# A nanobody on the helical face of an integrase core domain

The surface covered by this nanobody belonged to a bacterial integrase core domain protein. It consisted of helices and a connecting loop, where aromatic and aliphatic side chains lay among charged ones. All structures here were computed, and every binding outcome is a prediction from a modelled interface, not a measurement.

Target sequence: MVERDFRAGGPNELWLTDITEFKLPSEEKAYLSPVIDCFDGLVVSWRIGRRPNAALANGSLEDACRTLAPGQRPVCHSDRGCHYRWPGWIGICEGNGLVRSTSRKGCSPDNSACEGFFGRLKNEFFYHRDWSGVTMESFMELLDEYIRFYNERRKKQSLGWMSPMQYRISKGLAA

Starting nanobody: DVQLQASGGGSVQAGGSLRLSCVASQNDVLILQTGWYRQVPGSQRERVALIFLLEDGQAGSVEGRFTISRDNAKNSIYLQMNNLKPEDSAVYYCRAFYRRYYWGQGTQVTVSS

A model of the two together, with the target as the first chain:
Amino acid sequence: MVERDFRAGGPNELWLTDITEFKLPSEEKAYLSPVIDCFDGLVVSWRIGRRPNAALANGSLEDACRTLAPGQRPVCHSDRGCHYRWPGWIGICEGNGLVRSTSRKGCSPDNSACEGFFGRLKNEFFYHRDWSGVTMESFMELLDEYIRFYNERRKKQSLGWMSPMQYRISKGLAA
Amino acid sequence: DVQLQASGGGSVQAGGSLRLSCVASQNDVLILQTGWYRQVPGSQRERVALIFLLEDGQAGSVEGRFTISRDNAKNSIYLQMNNLKPEDSAVYYCRAFYRRYYWGQGTQVTVSS
Repeated sequence: MVERDFRAGGPNELWLTDITEFKLPSEEKAYLSPVIDCFDGLVVSWRIGRRPNAALANGSLEDACRTLAPGQRPVCHSDRGCHYRWPGWIGICEGNGLVRSTSRKGCSPDNSACEGFFGRLKNEFFYHRDWSGVTMESFMELLDEYIRFYNERRKKQSLGWMSPMQYRISKGLAA
Repeated sequence: DVQLQASGGGSVQAGGSLRLSCVASQNDVLILQTGWYRQVPGSQRERVALIFLLEDGQAGSVEGRFTISRDNAKNSIYLQMNNLKPEDSAVYYCRAFYRRYYWGQGTQVTVSS
């Protein structure tokens, strides 16, 4: 564990979200908007698209909300990006009983679980690899496969060398 | 250009085992995403097992009976198929992503009762 343990006591208590960019040699860009559960680092939902717009972020949040059992009301933490301040995002949070939390103005460490996830994803999957000639469609498919791998098979020391999904199964929290 | 050569198919009785091999023509072809697929005539190819990035093998394919592995020194992946059943009869293909997807030639697996 690092100096700050950003863990929830159970699933669907604290969610983190952010958007990150991938620039291909063709100059095309892909964007990823995940919703990450602080309980075990599981990526609850994600959307991959060509634009960093509110629809990308809102879509991933809507997908995450569909996984909630009645009475679950996560705190959803984000930075102060414009997507997270727009009426669409706020409406989804309110309609699903989520508590919105944002980084304080000028403070940098609040979304550290997303930064950790993005850093690991980029170092393992994206950096130090030749993407010349790769289509955006193939790239997005491979990126989607990384997140499935991360959830289902990538072992984490903090979870006793289990993947997030394996960890949930071991705790009786996933069917 | 990139070529994948699949081999190791054959006939076997139910309950038997086979080990399929797929050799890539160049280094690094099998590193990012590679795996095995199978096709019964009249059906779509279905994924059997996949290695992604640096993961070594992945149990749990086809009721836990098949295991994929990779040997980077030989530019090869393998499919160990145990406790074979007649419904496993198919043409087996390897696939890899190296700037785009490449398919190997199929190798026939036939499992008799």

Numbering is sequential along each chain, with no antibody scheme. Every residue named from 124 upward belongs to the target, and all lower numbers to the binder. Each variant was made from the best design so far, called the baseline, and compared with it.

## The hydrophobic patches and their charged border

Owing to L32M/Q58E/F97L, the modelled complex weakened greatly. The binder's Leu32 had rested against the target's Phe125, Arg129 and Trp131, Gln58 had hydrogen-bonded to Arg153, and Phe97 had covered Val134, Ser138 and Leu142. The variant could not be placed reliably. Reshaping the hydrophobic side chains may have spoiled their fit, but no single change could be blamed.

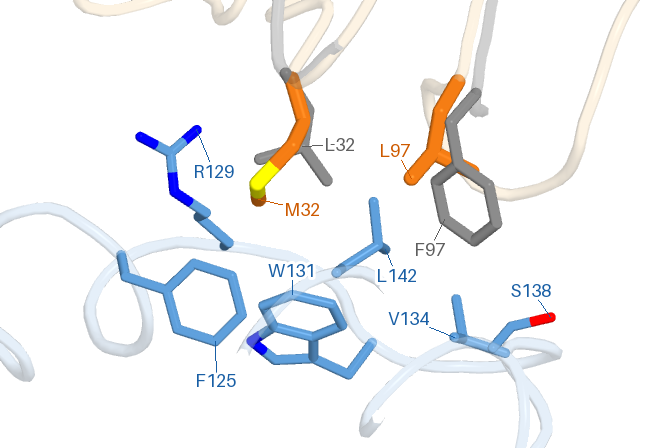
L32M and F97L near the target's Phe125, Trp131 and Leu142, with old side chains gray, new ones orange and target residues blue. Only one of the repeated predictions is pictured each time, with dashes for its possible hydrogen bonds; only those that persist from model to model count as bonds in the text.

Versus the baseline, F52Y/F97T/Y101D was predicted to bind far worse. The binder's Phe52 had nestled among Phe125, Glu145, Tyr146 and Phe149, while Tyr101 had leaned on Glu141. No dependable pose emerged. Plausibly, threonine was too small to replace Phe97, aspartate was repelled by Glu141, or the hydroxyl at position 52 was awkward to bury.

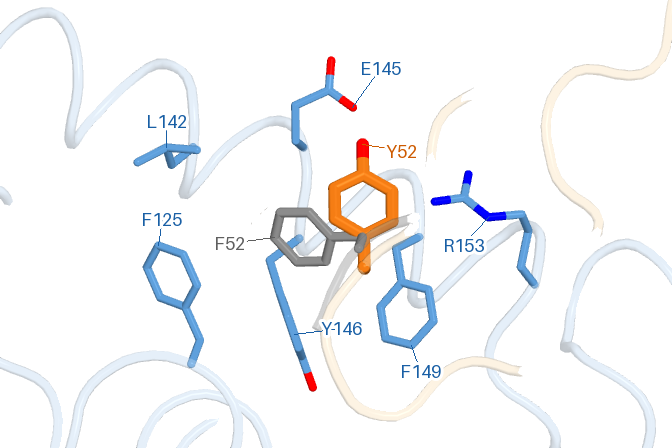
F52Y, laid onto the earlier pose, among the target's Phe125, Tyr146 and Phe149.

Next came F52N/R99V, and predicted affinity fell sharply. A small polar amide replaced the ring facing the target's aromatic cluster, and valine could not keep Arg99's salt bridge to Asp130. Either loss could have mattered, and the new pose was too uncertain to interpret.

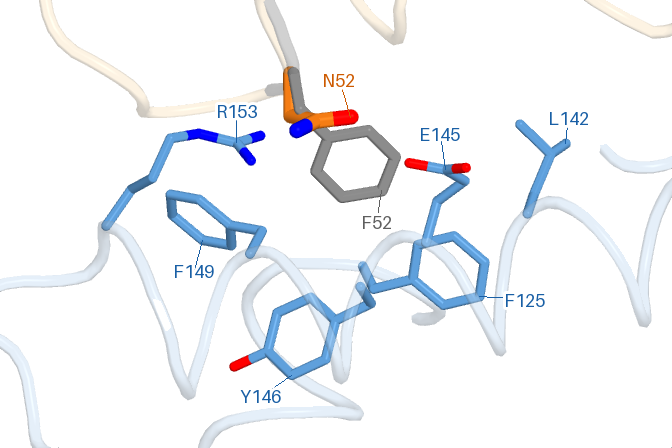
F52N, superimposed on the earlier pose, beside the target's Phe125, Tyr146 and Phe149.

Introduced into the baseline, L53V/E55D/Q58E produced a loss in predicted binding. The binder's Leu53 had touched Glu124, Tyr146 and Phe149, while Glu55 and Gln58 had both engaged Arg153. Valine may have been too short to reach the rings, though without a trustworthy pose this remained a guess.

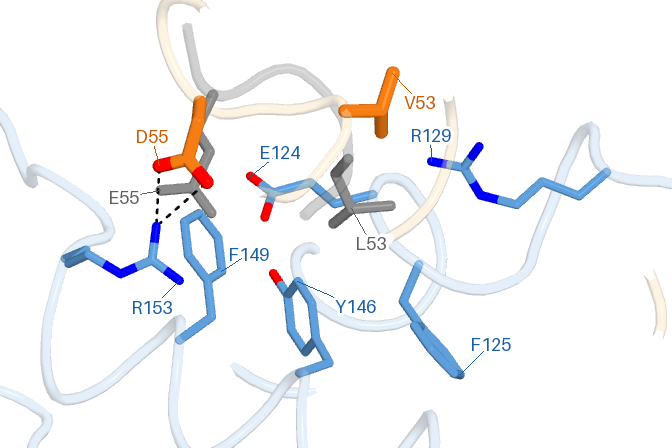
L53V and E55D with the target's Tyr146, Phe149 and Arg153.

With F97P/Y101M, the computed complex became much weaker. Both changes removed CDR3 rings, which had covered the target's Val134, Ser138, Glu141 and Leu142. The model settled on no clear arrangement. Besides offering less surface, proline restricts the backbone and may have distorted the loop.

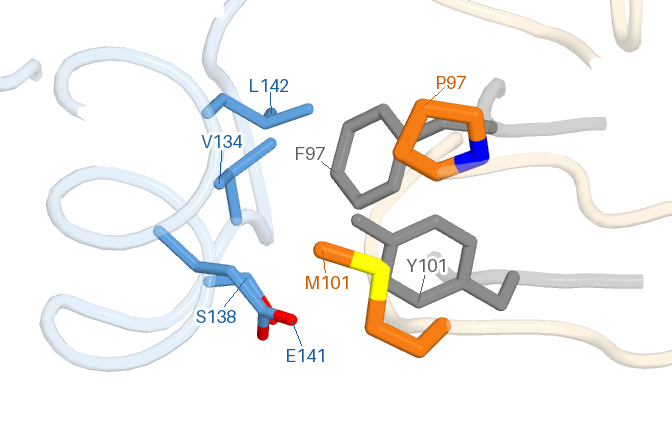
F97P and Y101M facing the target's Val134, Ser138, Glu141 and Leu142.

## The CDR2 flank and the target's loop

Compared with the baseline, G57A was predicted to bind better. Neither glycine nor alanine held a steady contact with the target, so contacts did not explain the gain. Alanine allows fewer backbone conformations and may have steadied CDR2. This variant became the baseline.

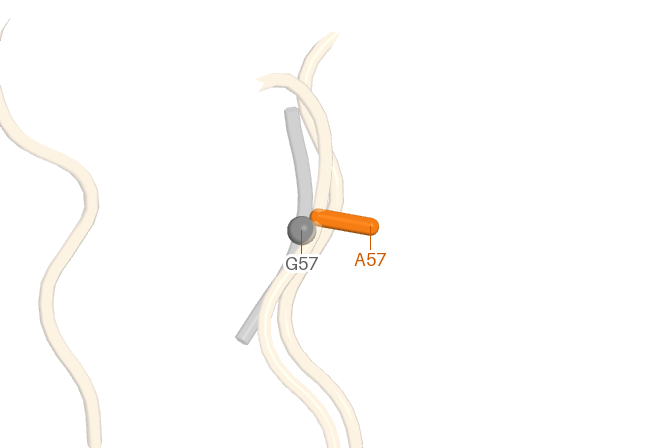
G57A, with no target residue close enough to be drawn.

The next variant carried Q33Y/L53P/R99P, and its expected affinity was far lower. In the baseline, Gln33 had touched the target's Leu142, Leu53 had met Tyr146 and Phe149, and Arg99 had bonded to Asp130 and the Ser132 backbone. No reliable pose remained. The prolines could have removed contacts while also bending their loops.

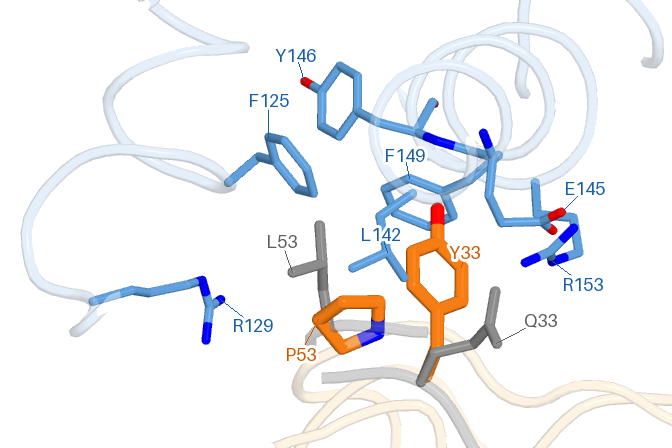
Q33Y and L53P, laid onto the earlier pose, near the target's Leu142, Tyr146 and Phe149.

Added to the baseline, Q33Y/E55D/R99K produced a gain in predicted binding. Tyr33 kept the contact with Leu142 and extended to Glu145. Asp55, like the glutamate before it, lay against Phe149 and paired with Arg153. Lys99 preserved the Asp130 salt bridge and added hydrogen bonds to the Asp130 backbone and Ser132 side chain, although Leu32 left Trp131.

Broader packing and richer hydrogen bonding were both plausible causes, but neither was isolated. All three changes were carried forward. Q33Y and E55D had each appeared in a losing combination, which showed how little a group's result can say about one member.

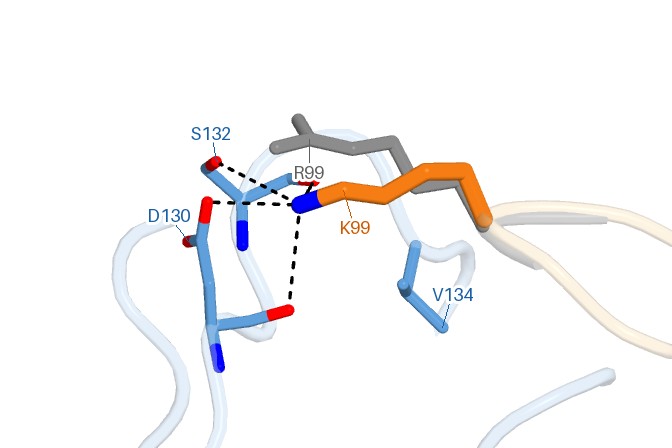
R99K beside the target's Asp130, Ser132 and Val134.

After I31D/T34A/K99L, the modelled complex stayed about as strong as before. Binder positions 31 and 34 had no stable target contact in either form. Leu99 gave up lysine's polar bonds and only grazed the loop from Asp130 to Val134. The contacts did not explain why this cost so little, and the baseline was retained.

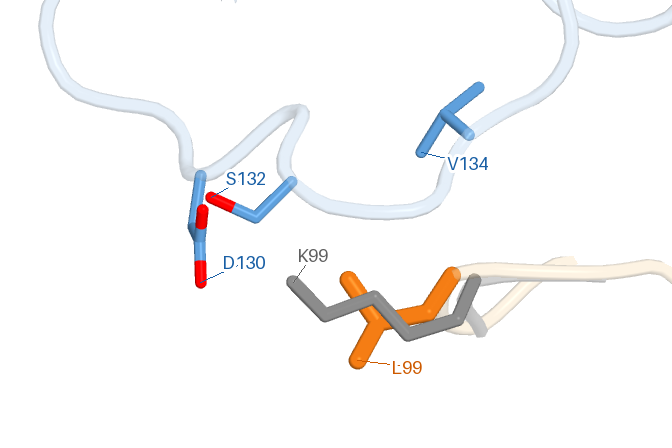
K99L near the target's Asp130, Ser132 and Val134.

Against the baseline, D56I was predicted to bind worse. Neither residue engaged the target steadily. Elsewhere, Phe52 gained Leu142, Ala57 met Arg153 and Arg95 paired with Glu141, while Leu32 lost Phe125. These shifts gave no clear explanation, though aspartate may have better suited the loop's shape or its exposure to water.

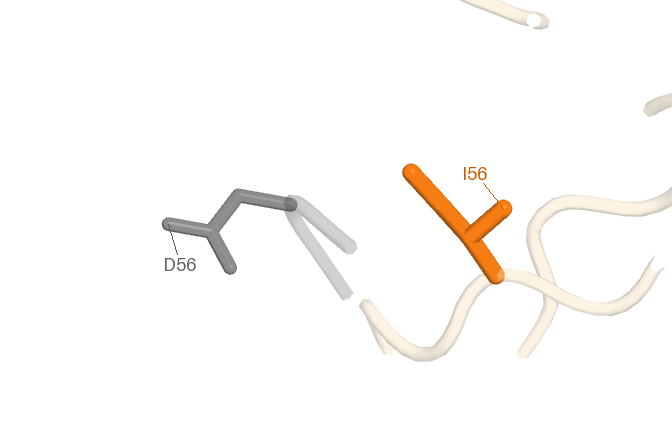
D56I, with the old binder laid onto the new pose and no target residue near enough to draw.

K99L was then tried alone, and predicted affinity worsened. Leucine again skimmed the target's loop without the salt bridge or hydrogen bonds to Asp130 and Ser132. This suggested that lysine's polar contacts were useful, and that I31D/T34A had somehow offset their loss earlier.

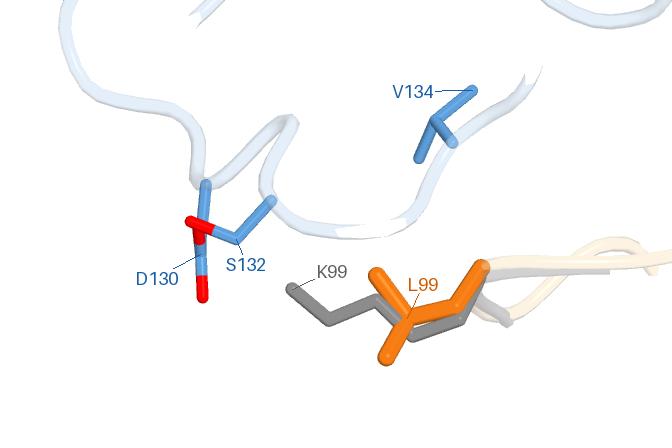
K99L alongside the target's Asp130, Ser132 and Val134.

## Along the helix from Ser138 to Arg153

Introduced into the baseline, Q58L/Y101F produced no net change in predicted binding. Gln58 no longer had a steady target contact, and leucine made none. Phe101 settled against Ser138, Glu141 and Leu142, which tyrosine had only brushed. Arg95 paired with Glu141, but Leu32 lost Phe125 and Arg129. Gains and losses may have cancelled, and neither change was kept.

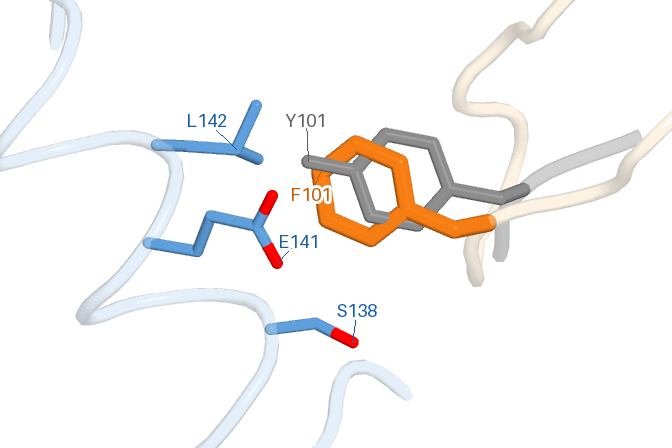
Y101F with the target's Ser138, Glu141 and Leu142.

Owing to D56I/K99L, the computed complex weakened. Ile56 made a backbone hydrogen bond to Arg153, but Asp55 lost its salt bridge there, Leu53 left Phe149, and Leu99 lacked lysine's polar bonds. New contacts, including a salt bridge from Arg47 to Glu152, apparently did not compensate. The result agreed with each change tried singly.

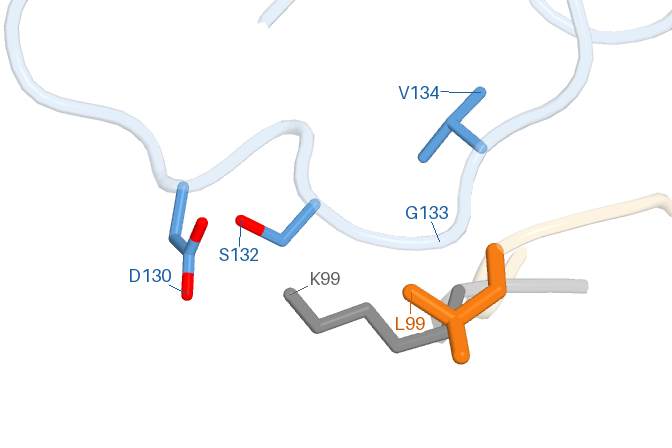
K99L by the target's Asp130, Ser132, Gly133 and Val134.

Versus the baseline, F97L/Y101H was expected to bind worse. Leu97 held Ser138 and Leu142 and added Glu141, but no longer reached Val134. His101 made only glancing contact with the helix, much as tyrosine had. Both variants containing F97L had fared poorly, hinting that the larger ring spanned this patch better, although neither tested it alone.

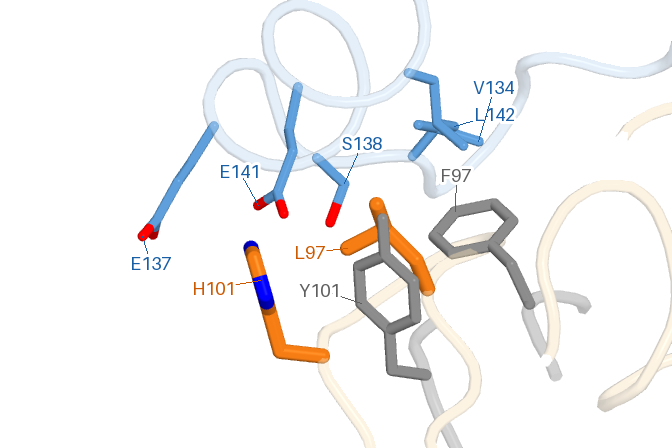
F97L and Y101H near the target's Val134, Ser138, Glu141 and Leu142.

L53G/D56I/K99L followed, and predicted affinity dropped steeply. The binder's Leu53 had lain against Glu124, Phe125, Tyr146 and Phe149, where glycine could offer no side chain. D56I/K99L had caused a smaller loss and kept a definite pose, whereas this variant had none. The extra damage therefore pointed to L53G.

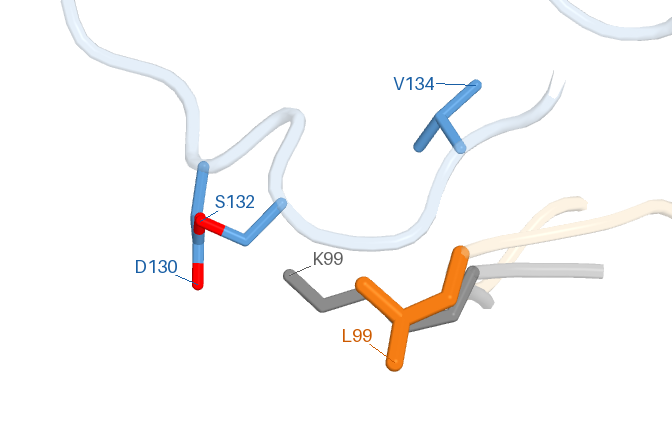
K99L with the target's Asp130, Ser132 and Val134.

Placed in the baseline alone, L53P produced a large loss in predicted binding. The binder could no longer be positioned with confidence. Leucine's reach into the target's aromatic cluster seemed important, since variants carrying valine, glycine or proline here had all lost ground. Proline may have added backbone strain.

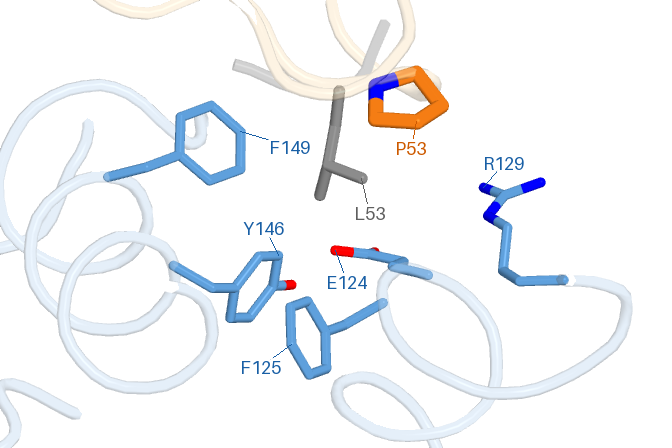
L53P among the target's Glu124, Phe125, Tyr146 and Phe149.

With Y33F/L50N, the modelled complex weakened. Phe33 retained tyrosine's contacts with Leu142 and Glu145, while Asn50 traded leucine's packing against Glu145 for hydrogen bonds to Glu145 and Arg153. Among other shifts, Leu53 lost Phe149 and the binder's Arg47 approached the like-charged Arg148. The new bonds may not have repaid the cost of stripping water from polar groups, but the two changes were not separated.

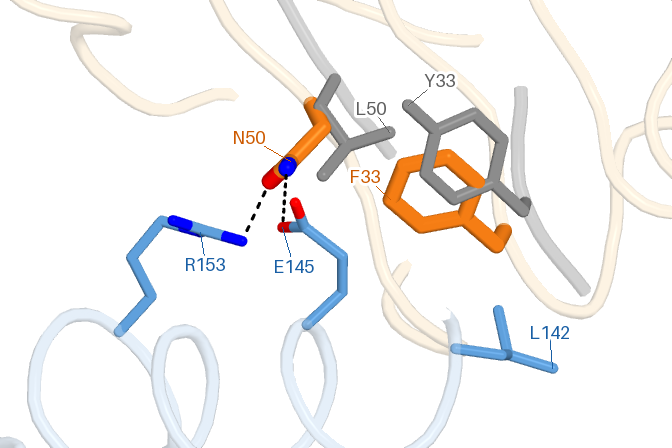
Y33F and L50N beside the target's Leu142, Glu145 and Arg153.

Relative to the baseline, L54G/Y101F was predicted to bind better. Position 54 had no lasting target contact before or after. Phe101 again sat closely on Ser138, Glu141 and Leu142, Arg95 paired with Glu141, and Leu32 left Phe125. Those last two shifts had also occurred in weaker variants. Because Y101F had been neutral alongside Q58L, its closer packing could not take sole credit, and glycine may have let CDR2 relax. Both changes were kept.

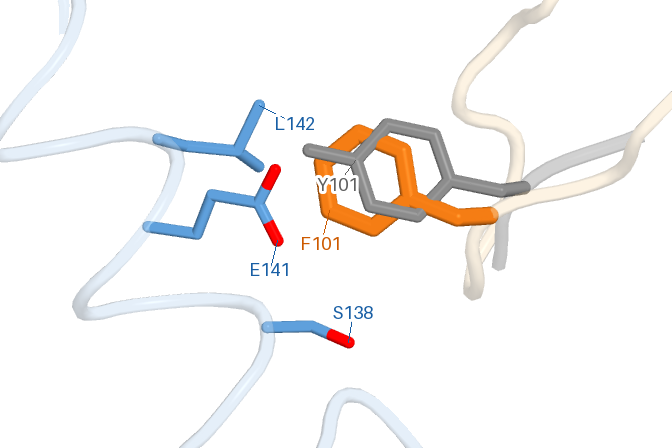
Y101F facing the target's Ser138, Glu141 and Leu142.

## The interface as a whole

The best design combined Q33Y/L54G/E55D/G57A/R99K/Y101F. It was predicted to bind far better than the start, with a confidently modelled interface.

Final sequence: DVQLQASGGGSVQAGGSLRLSCVASQNDVLILYTGWYRQVPGSQRERVALIFLGDDAQAGSVEGRFTISRDNAKNSIYLQMNNLKPEDSAVYYCRAFYKRFYWGQGTQVTVSS

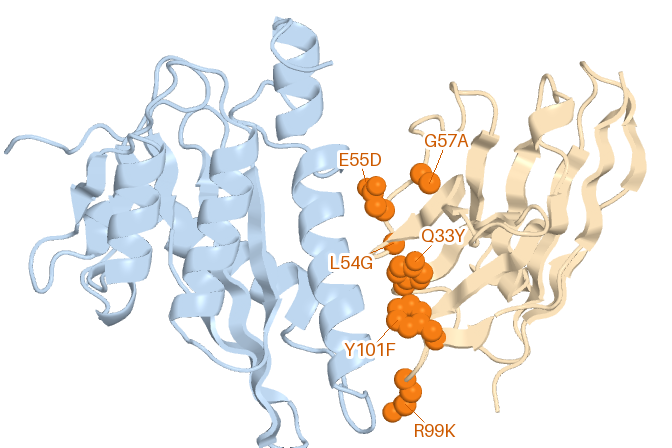
The final complex, with the target pale blue, the binder pale orange and side chains that differ from the start as orange spheres.

The predictions favored hydrophobic coverage of two neighbouring patches. The binder's Phe52 and Leu53 supplied a ring and a long aliphatic side chain to the target's Phe125, Tyr146 and Phe149. Leu32 and the rings of Tyr33, Phe97 and Phe101 gathered around Leu142, with Leu50 against Glu145.

Around these patches, the models favored complementary charges: the binder's Asp55 with Arg153, Arg47 with Glu145, and Arg95 with Glu141. Lysine was preferred to leucine at position 99 in a direct comparison, although it was not among the final steady contacts. Gly54, Asp56 and Ala57 belonged to the favored CDR2 without steadily touching the target.

The predictions argued most clearly against shortening Leu53, replacing it with proline, or putting isoleucine at position 56. They also discouraged replacing Phe52 or Phe97, though that evidence came only from combined changes.